Client: My target is a PglD N-terminal domain-containing protein from Thomasclavelia.

Target sequence: MKKLLIIGAGGHGRCCFDIAKRMNLYDTIHFLDDNSNDNYVVGKINDLSKYKNDHDEVFIAIGNNQMRYQLTKKCKEMNLTVTALIDPMSFISPESIIEEGTVIFPFASVESKAVVKEGSIISSNVIIHHDTVIDKFSLIYGHCVIRPKTHIQSFETIGSSMVIDRKNIIEERG

Starting minibinder sequence: MSDEDDEYEESDDAQSVFSQLLVEDLEKDAAAGKLDEEQLEAARKFIALFERFKKTKDPKEKKKIARQMNRVVKYIFKLKRR

Predicted starting complex, target first:
């Protein structure tokens, strides 16, 4: 089994820890955080290089989209393996694509041919309908419904309990 | 339910680490000639705010500066996408 390093030990980080535990892929899960007193915190975020060789994978548990992007970029420049965390209680179509750095919370659904791009956060009870694209480093708060064939742009935050369709989103051109 | 407060509520130390990384990226891009004048102005504004953030000790004032910094960050990222 692998060793996971989670960057960020706030409320979001603790939720990601629980997801990683439920996945049953890791025999060791540690946090980096600057001022946290959590028992699993081993050091500060600024000291990432000191802990990288002791862990197989890293996950960035920072809610702010731009901050999550910058830390992900740093980890990749250091040749760290940035992983995805997918809760076993989520419902993921085998025809969907979930990219690295993403977390999928319990009871979320990702339907056929939907794509959840790098570094996105799909919170509890979110439904990502078929053919929808969640672009990079976006945060979808809990209980949202993203209707079919919707494209949510990078660095977007969708508040709790929203229903979003393609007419409300500016589509990204390839 | 305050989703925007969650973005702001990152620790001061997380804010500092992020801000240092962003400054390094902006300076590298500027040196490489990758930033237009609007992007350079946004970068200069962010750097000035970060210097104030580092020097400010009052927690209430630090949070005010962090909010200003985060608005500029959103603008910087918007300029990158156009």
């Amino acid at each position: 089994m692998k060793k996971l390093l989670i960057i960020g030990a706030g409320g979001h980080g603790r939720c990601c820890f629980d997801i990683a535990k439920r996945m049953n892929l890791y025999d060791t899960i540690h946090f980096l955080d600057d001022n946290s007193n959590d028992n699993y915190v081993v050091g500060k975020i600024n000291d990432l290089s000191k802990y990288k060789n002791d862990h197989d994978e890293v996950f960035i548990a920072i809610g702010n989209n731009q901050m999550r992007y910058q830390l992900t970029k740093k980890c990749k420049e250091m040749n760290l393996t940035v992983t995805a965390l997918i809760d076993p209680m989520s419902f993921i179509s085998p025809e969907s694509i979930i990219e690295e750095g993403t977390v999928i919370f319990p009871f979320a659904s990702v339907e056929s041919k939907a794509v959840v791009k790098e570094g996105s956060i799909i919170s509890s009870n979110v439904i990502i309908h078929h053919d929808t694209v969640i672009d990079k480093f976006s945060l979808i708060y809990g209980h949202c419904v993203i209707r079919p064939k919707t494209h949510i742009q990078s660095f977007e935050t969708i508040g709790s309990s929203m229903v979003i369709d393609r007419k409300n989103i500016i589509e990204e051109r390839g | 339910m305050s989703d925007e407060d969650d973005e702001y509520e990152e620790s001061d130390d997380a804010q500092s680490v992020f801000s240092q990384l962003l400054v390094e990226d902006l300076e590298k891009d500027a040196a490489a000639g990758k930033l237009d004048e609007e992007q350079l102005e946004a970068a200069r504004k962010f750097i000035a705010l970060f210097e104030r953030f580092k020097k400010t000790k009052d927690p209430k004032e630090k949070k005010k500066i962090a909010r200003q910094m985060n608005r500029v960050v959103k603008y910087i990222f918007k300029l990158k996408r156009r």

Where is the site?

Consultant: It spans the target's helical stretch from Gln66 to Lys74 and nearby loops, including Asp33, Asp34, Lys44 to Asn46, Ile62 to Asn64, and Phe155. The structures and binding effects discussed here are all computed, and none is measured. Every mutation is in the binder, and each trial is compared with the current lead, initially your starting design.

Client: What happens with leucine in place of Phe77 and glutamate in place of Arg81, both in helix 3?

Consultant: Predicted binding is much weaker. Phe77 ordinarily rests against the target's Gln66, Tyr69 and Phe155, while Arg81 hydrogen-bonds to the backbone of its Ser154. Leucine lacks the aromatic ring and glutamate reverses the charge, so either could be responsible. The variant cannot be placed reliably.

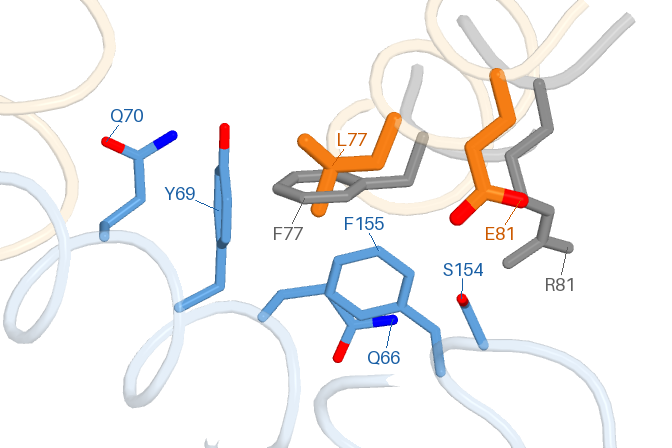
Leucine in place of Phe77 and glutamate in place of Arg81 near target Tyr69, Ser154 and Phe155, with old side chains gray, new ones orange and target residues blue. Each close-up shows one of several predicted models, with close polar atoms joined by dashes; a bond that most other predictions lack is treated as absent in the text.

Client: How about leucine in place of Met1, at the chain's tip, and glutamate in place of Asp12, in helix 1?

Consultant: Predicted affinity increases, making this the current lead. Neither original residue has a lasting target contact. Leu1 now lies against the target's Gly159, and Glu12 grazes its Asp34. The added nonpolar contact may help, though the two effects cannot be separated.

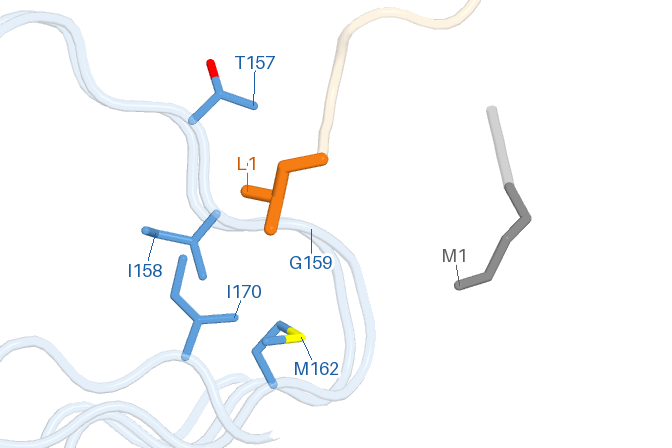
Leucine in place of Met1 near target Thr157, Ile158 and Gly159, with the old binder overlaid on the new pose.

Client: And proline in place of Asp25, with valine in place of Asn70?

Consultant: The modelled interaction gets far weaker, leaving no dependable binding arrangement. Asp25, in helix 1, hydrogen-bonds to target Gln70 and forms a salt bridge with target Lys73. Proline can do neither and tends to disrupt helices. Binder Asn70, in helix 3, only brushes target Asn64 and Met67, so I suspect the proline more.

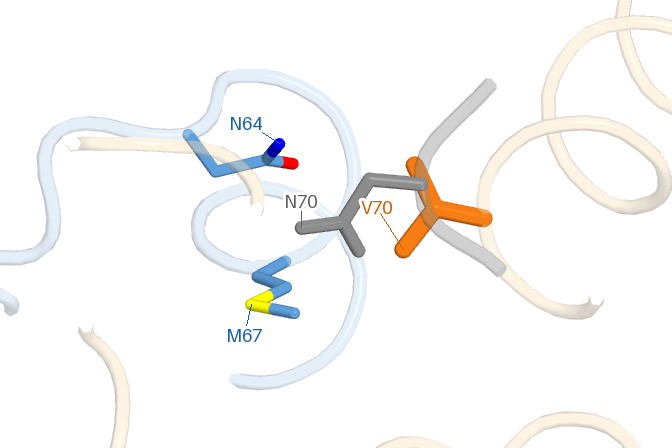
Valine in place of Asn70 beside target Asn64 and Met67.

Client: What about leucine in place of Glu9, in the opening loop, and glycine in place of Glu12?

Consultant: That comes out behind in the prediction. Leu9 gains contact with target Asn64 and Met67, while Gly12 gives up the light touch on target Asp34. The binder shifts, and its Glu10 loses both its packing on target Ile62 and its hydrogen bonds to the Gly63 and Asn64 backbone. That loss may outweigh the gain.

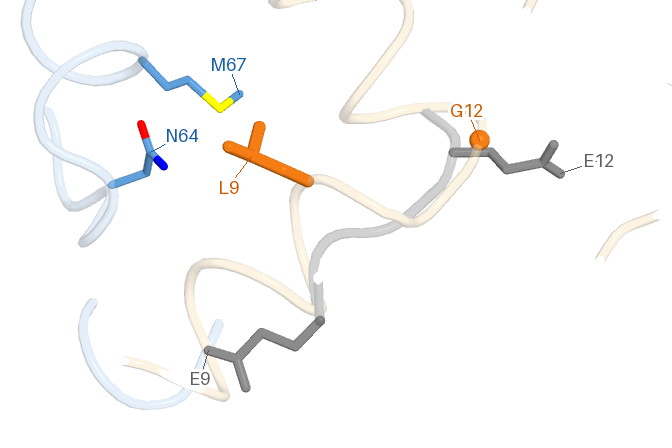
Leucine in place of Glu9 and glycine in place of Glu12, with target Asn64 and Met67 and the old binder overlaid on the new pose.

Client: Suppose helix 1 has alanine in place of Val17 and tyrosine in place of Phe18.

Consultant: It is predicted to bind more weakly. Val17 sits against target Ile45 and Asn46, whereas the shorter alanine just reaches Asn46. Tyr18 keeps phenylalanine's contacts with target Met67 and Gln70 but loses Gln66. Both mutations thin the packing, a plausible cause.

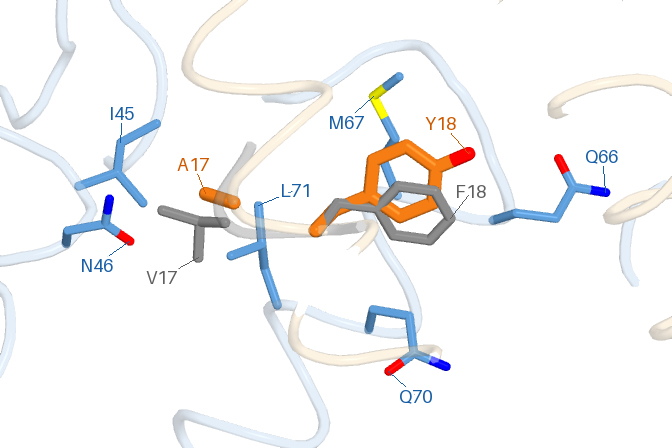
Alanine in place of Val17 and tyrosine in place of Phe18 among target Ile45, Asn46, Gln66, Met67 and Gln70.

Client: What does leucine in place of Gln15 do, alongside arginine in place of Asp25?

Consultant: Predicted affinity decreases sharply, and the binder's position becomes uncertain. In the current lead, Gln15 leans on target Met67 from helix 1. Arginine puts a positive charge where Asp25 pairs with the target's positive Lys73, so repulsion is a likely contributor, although leucine may also matter.

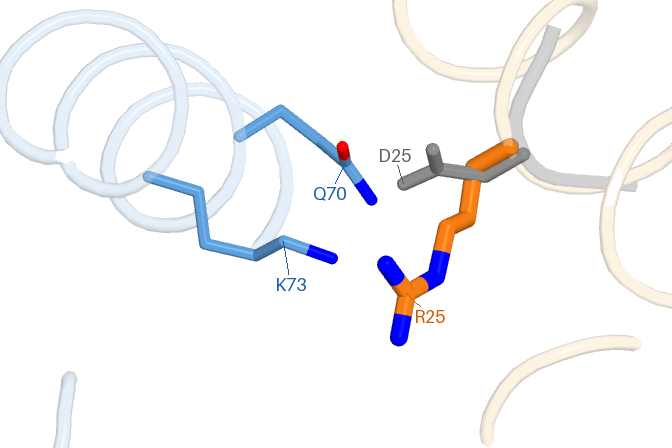
Arginine in place of Asp25 near target Gln70 and Lys73.

Client: And histidine in place of Ser11, in the loop, plus histidine in place of Val17?

Consultant: This falls far behind in the prediction. His11 trades serine's hydrogen bond to target Asp33 for contact with target Asn35. His17 keeps valine's packing and adds a hydrogen bond to target Asn46. Yet the binder moves and its Glu10 loses its hold on target Ile62 to Asn64, perhaps because the bulkier rings cannot fit the original arrangement.

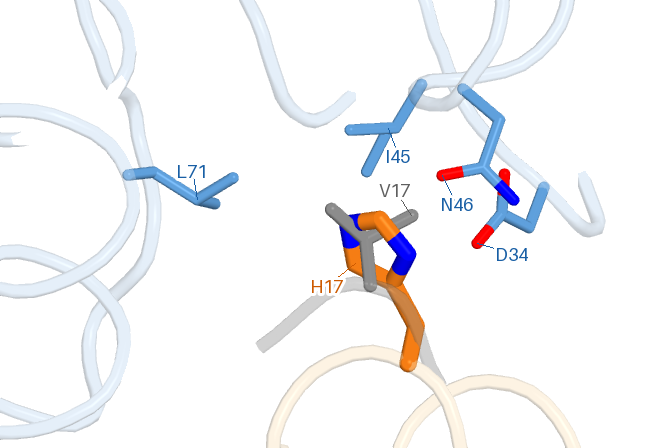
Histidine in place of Val17 near target Ile45 and Asn46.

Client: How does helix 1 take glycine in place of Leu21 and methionine in place of Leu22?

Consultant: The design is predicted to bind much more weakly, with no trustworthy placement. Leu21 normally lies against target Lys74, and Leu22 skims target Gln70. Glycine removes a packing side chain and makes helices less stable, so it is the likelier cause.

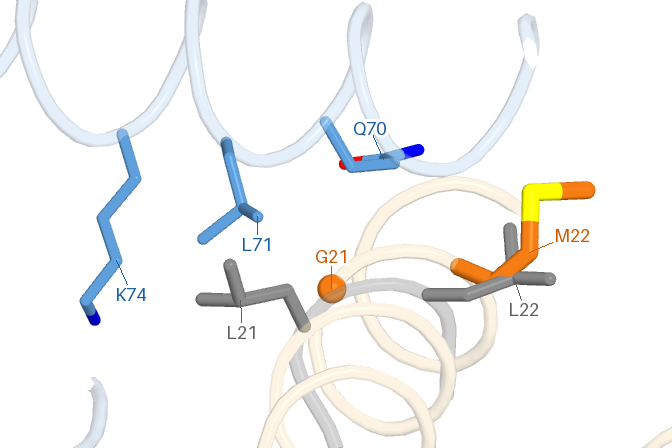
Glycine in place of Leu21 and methionine in place of Leu22 near target Gln70, Leu71 and Lys74.

Client: What about aspartate in place of Ser11 and tyrosine in place of Asp13?

Consultant: The modelled interaction gets weaker. Asp11 loses serine's hydrogen bond to target Asp33, whose negative charge may repel it. Asp13, early in helix 1, also sits near that charge, but contacts target Asp34, Lys44 and Ile45, hydrogen-bonding to the Ile45 backbone. Tyr13 keeps a hydrogen bond to Asp34 and reaches Asn35, but leaves Lys44 and Ile45. The binder shifts, again undoing Glu10's backbone bonds to the target.

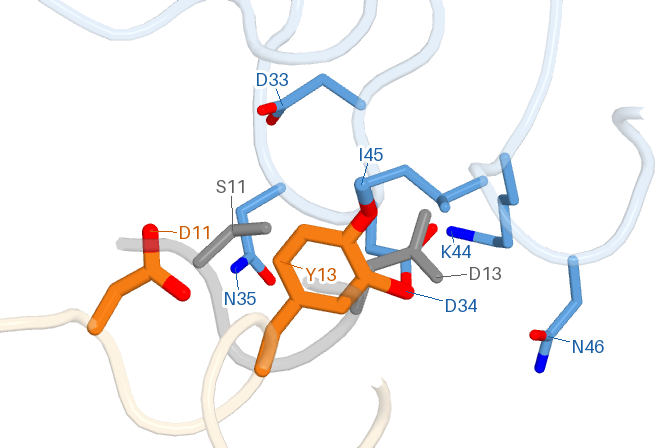
Aspartate in place of Ser11 and tyrosine in place of Asp13 near target Asp33, Asp34, Lys44 and Ile45.

Client: And valine in place of Glu10, with methionine in place of Asp13?

Consultant: Predicted binding is weaker. Of the original contacts, Val10 keeps only target Met67, and Met13 only its packing on target Asp34. The hydrogen bonds of both positions disappear, as does the one from binder Ser11. These polar links seem worth more than relieving the repulsion at position 13.

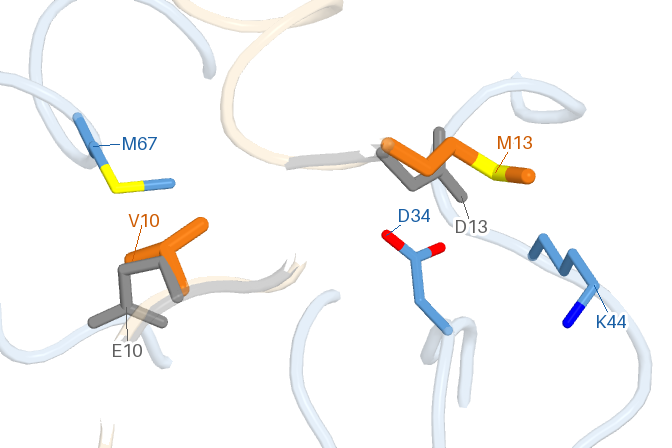
Valine in place of Glu10 and methionine in place of Asp13 near target Asp34, Lys44 and Met67, with the old binder overlaid on the new pose.

Client: What follows from isoleucine in place of Val23, in helix 1, and methionine in place of Gln39, in helix 2?

Consultant: This is predicted to bind more tightly and becomes the current lead. Neither position holds a target contact before or after, so contacts do not explain it. An effect on the binder's own fold is possible.

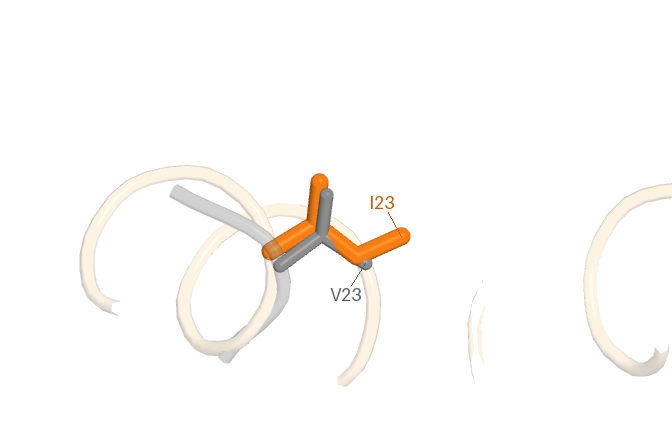
Isoleucine in place of Val23, with no target residue near enough to be drawn.

Client: How about phenylalanine in place of Asp5 and leucine in place of Glu10, both in the opening loop?

Consultant: Predicted affinity decreases. Phe5 finds target Thr157 and Gly159, where aspartate has no stable contact. Leu10 keeps target Met67, but loses Ile62 and cannot make glutamate's hydrogen bonds. The binder shifts, and its Ser11 and Asp13 lose their bonds to target Asp33 and Asp34. The new packing apparently cannot compensate.

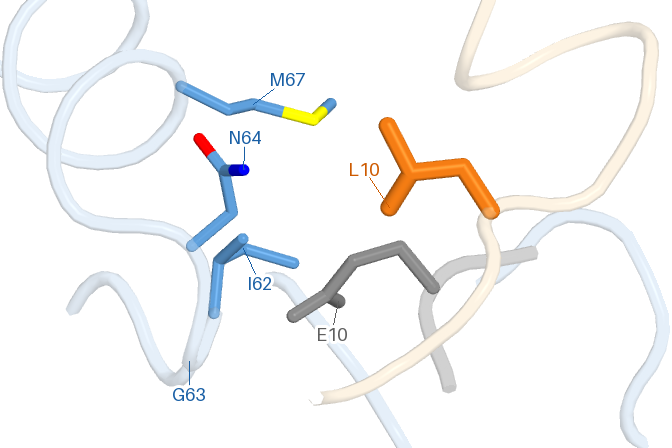
Leucine in place of Glu10 beside target Ile62, Gly63, Asn64 and Met67.

Client: And leucine in place of Glu10 together with isoleucine in place of Phe77?

Consultant: Predicted binding is far weaker. Leu10 again retains only target Met67, and the binder moves, breaking the same bonds to target Asp33 and Asp34. Ile77 touches target Phe155 but loses Gln66 and Tyr69. The steeper drop suggests the ring matters, though Phe5 is also absent this time.

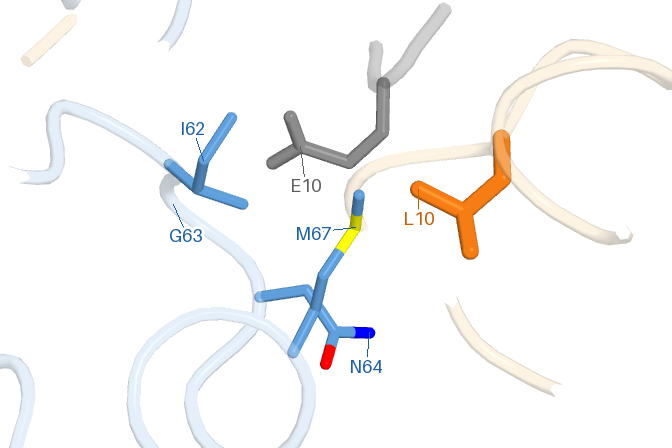
Leucine in place of Glu10 near target Ile62 to Asn64 and Met67.

Client: What about lysine in place of Glu12 and proline in place of Asp25?

Consultant: The modelled interaction gets much weaker, and the binder has no well-defined position. Glu12 has only a glancing contact with target Asp34 to lose. Proline again removes the side chain that engages target Gln70 and Lys73. Each trial replacing Asp25 shows a large predicted loss, although always with another mutation present.

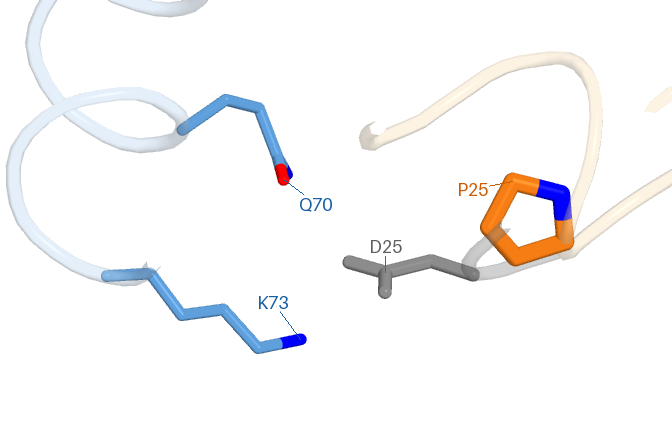
Proline in place of Asp25 near target Gln70 and Lys73.

Client: Suppose there is asparagine in place of Ser11 and leucine in place of Phe77.

Consultant: That comes out far behind in the prediction, too uncertain in placement to show new contacts. Asparagine may be too large to copy serine's bond to target Asp33. Leucine, like isoleucine, probably cannot match the ring's reach across target Gln66, Tyr69 and Phe155.

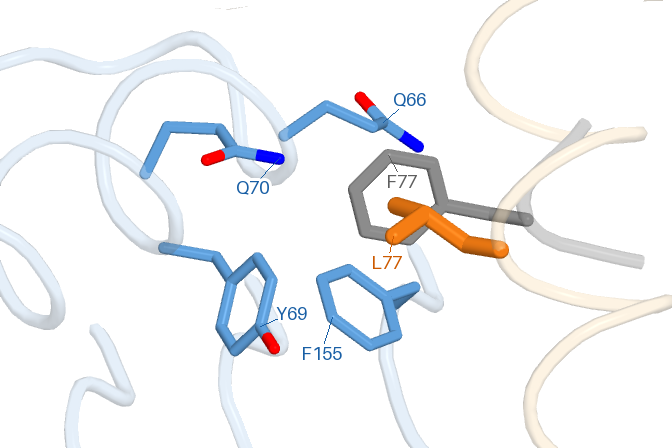
Leucine in place of Phe77 near target Gln66, Tyr69 and Phe155.

Client: And tyrosine in place of Asp3, in the opening loop, with alanine in place of Val73, in helix 3?

Consultant: Predicted affinity increases greatly, so this becomes the current lead. Tyr3 gives up aspartate's hydrogen bond to the target's Ser160 backbone, and Ala73 touches target Gln66 more lightly than valine does. The gains lie elsewhere: binder Glu7 meets target Tyr141, binder Lys74 meets target Gln66, and binder Arg81 exchanges its bond to target Ser154 for packing on Phe155. Smaller alanine might let helix 3 settle better, but neither mutation is tested alone.

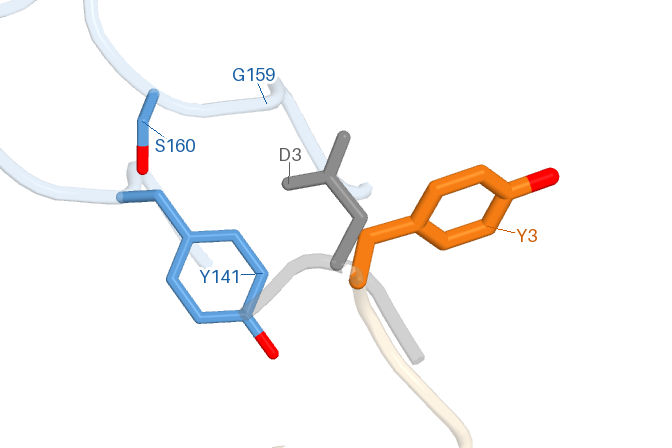
Tyrosine in place of Asp3 near target Tyr141, Gly159 and Ser160.

Client: Which design is best overall?

Consultant: That one, carrying Leu1, Tyr3, Glu12, Ile23, Met39 and Ala73. It is predicted to bind much more tightly than the starting design, with a confidently modelled interface.

Final sequence: LSYEDDEYEESEDAQSVFSQLLIEDLEKDAAAGKLDEEMLEAARKFIALFERFKKTKDPKEKKKIARQMNRVAKYIFKLKRR

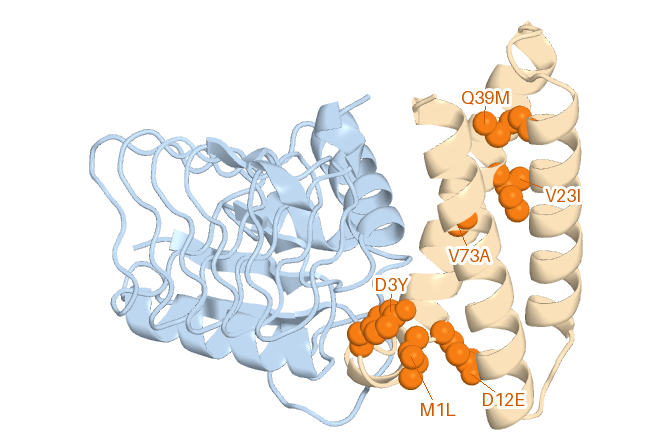
The whole final complex, with the target pale blue, the binder pale orange and side chains that differ from the start as orange spheres.

Client: So what does this target want from a binder?

Consultant: The predictions favor polar anchors beside close packing, though paired mutations make each assignment an inference. Against the target's loops, they favor binder Glu10 bonding to the Gly63 and Asn64 backbone, small Ser11 bonding to Asp33, and Asp13 bonding to the Ile45 and Asn46 backbone. Binder Tyr8 also packs against target His12, Gly63, Leu139 and Tyr141, but goes untested.

Along helix 1, they favor nonpolar Val17, Phe18 and Leu21 against target Ile45, Met67 and Lys74 respectively, followed by acidic Asp25 facing target Gln70 and Lys73. In helix 3, they favor aromatic Phe77 beside target Tyr69 and Phe155, with room for a small residue at 73.

They disfavor nonpolar replacements for Glu10 or larger residues at 11 and 13, proline or positive charge at 25, glycine at 21, aliphatic side chains at 77, and new contacts that come at the cost of the loop's hydrogen bonds around Glu10.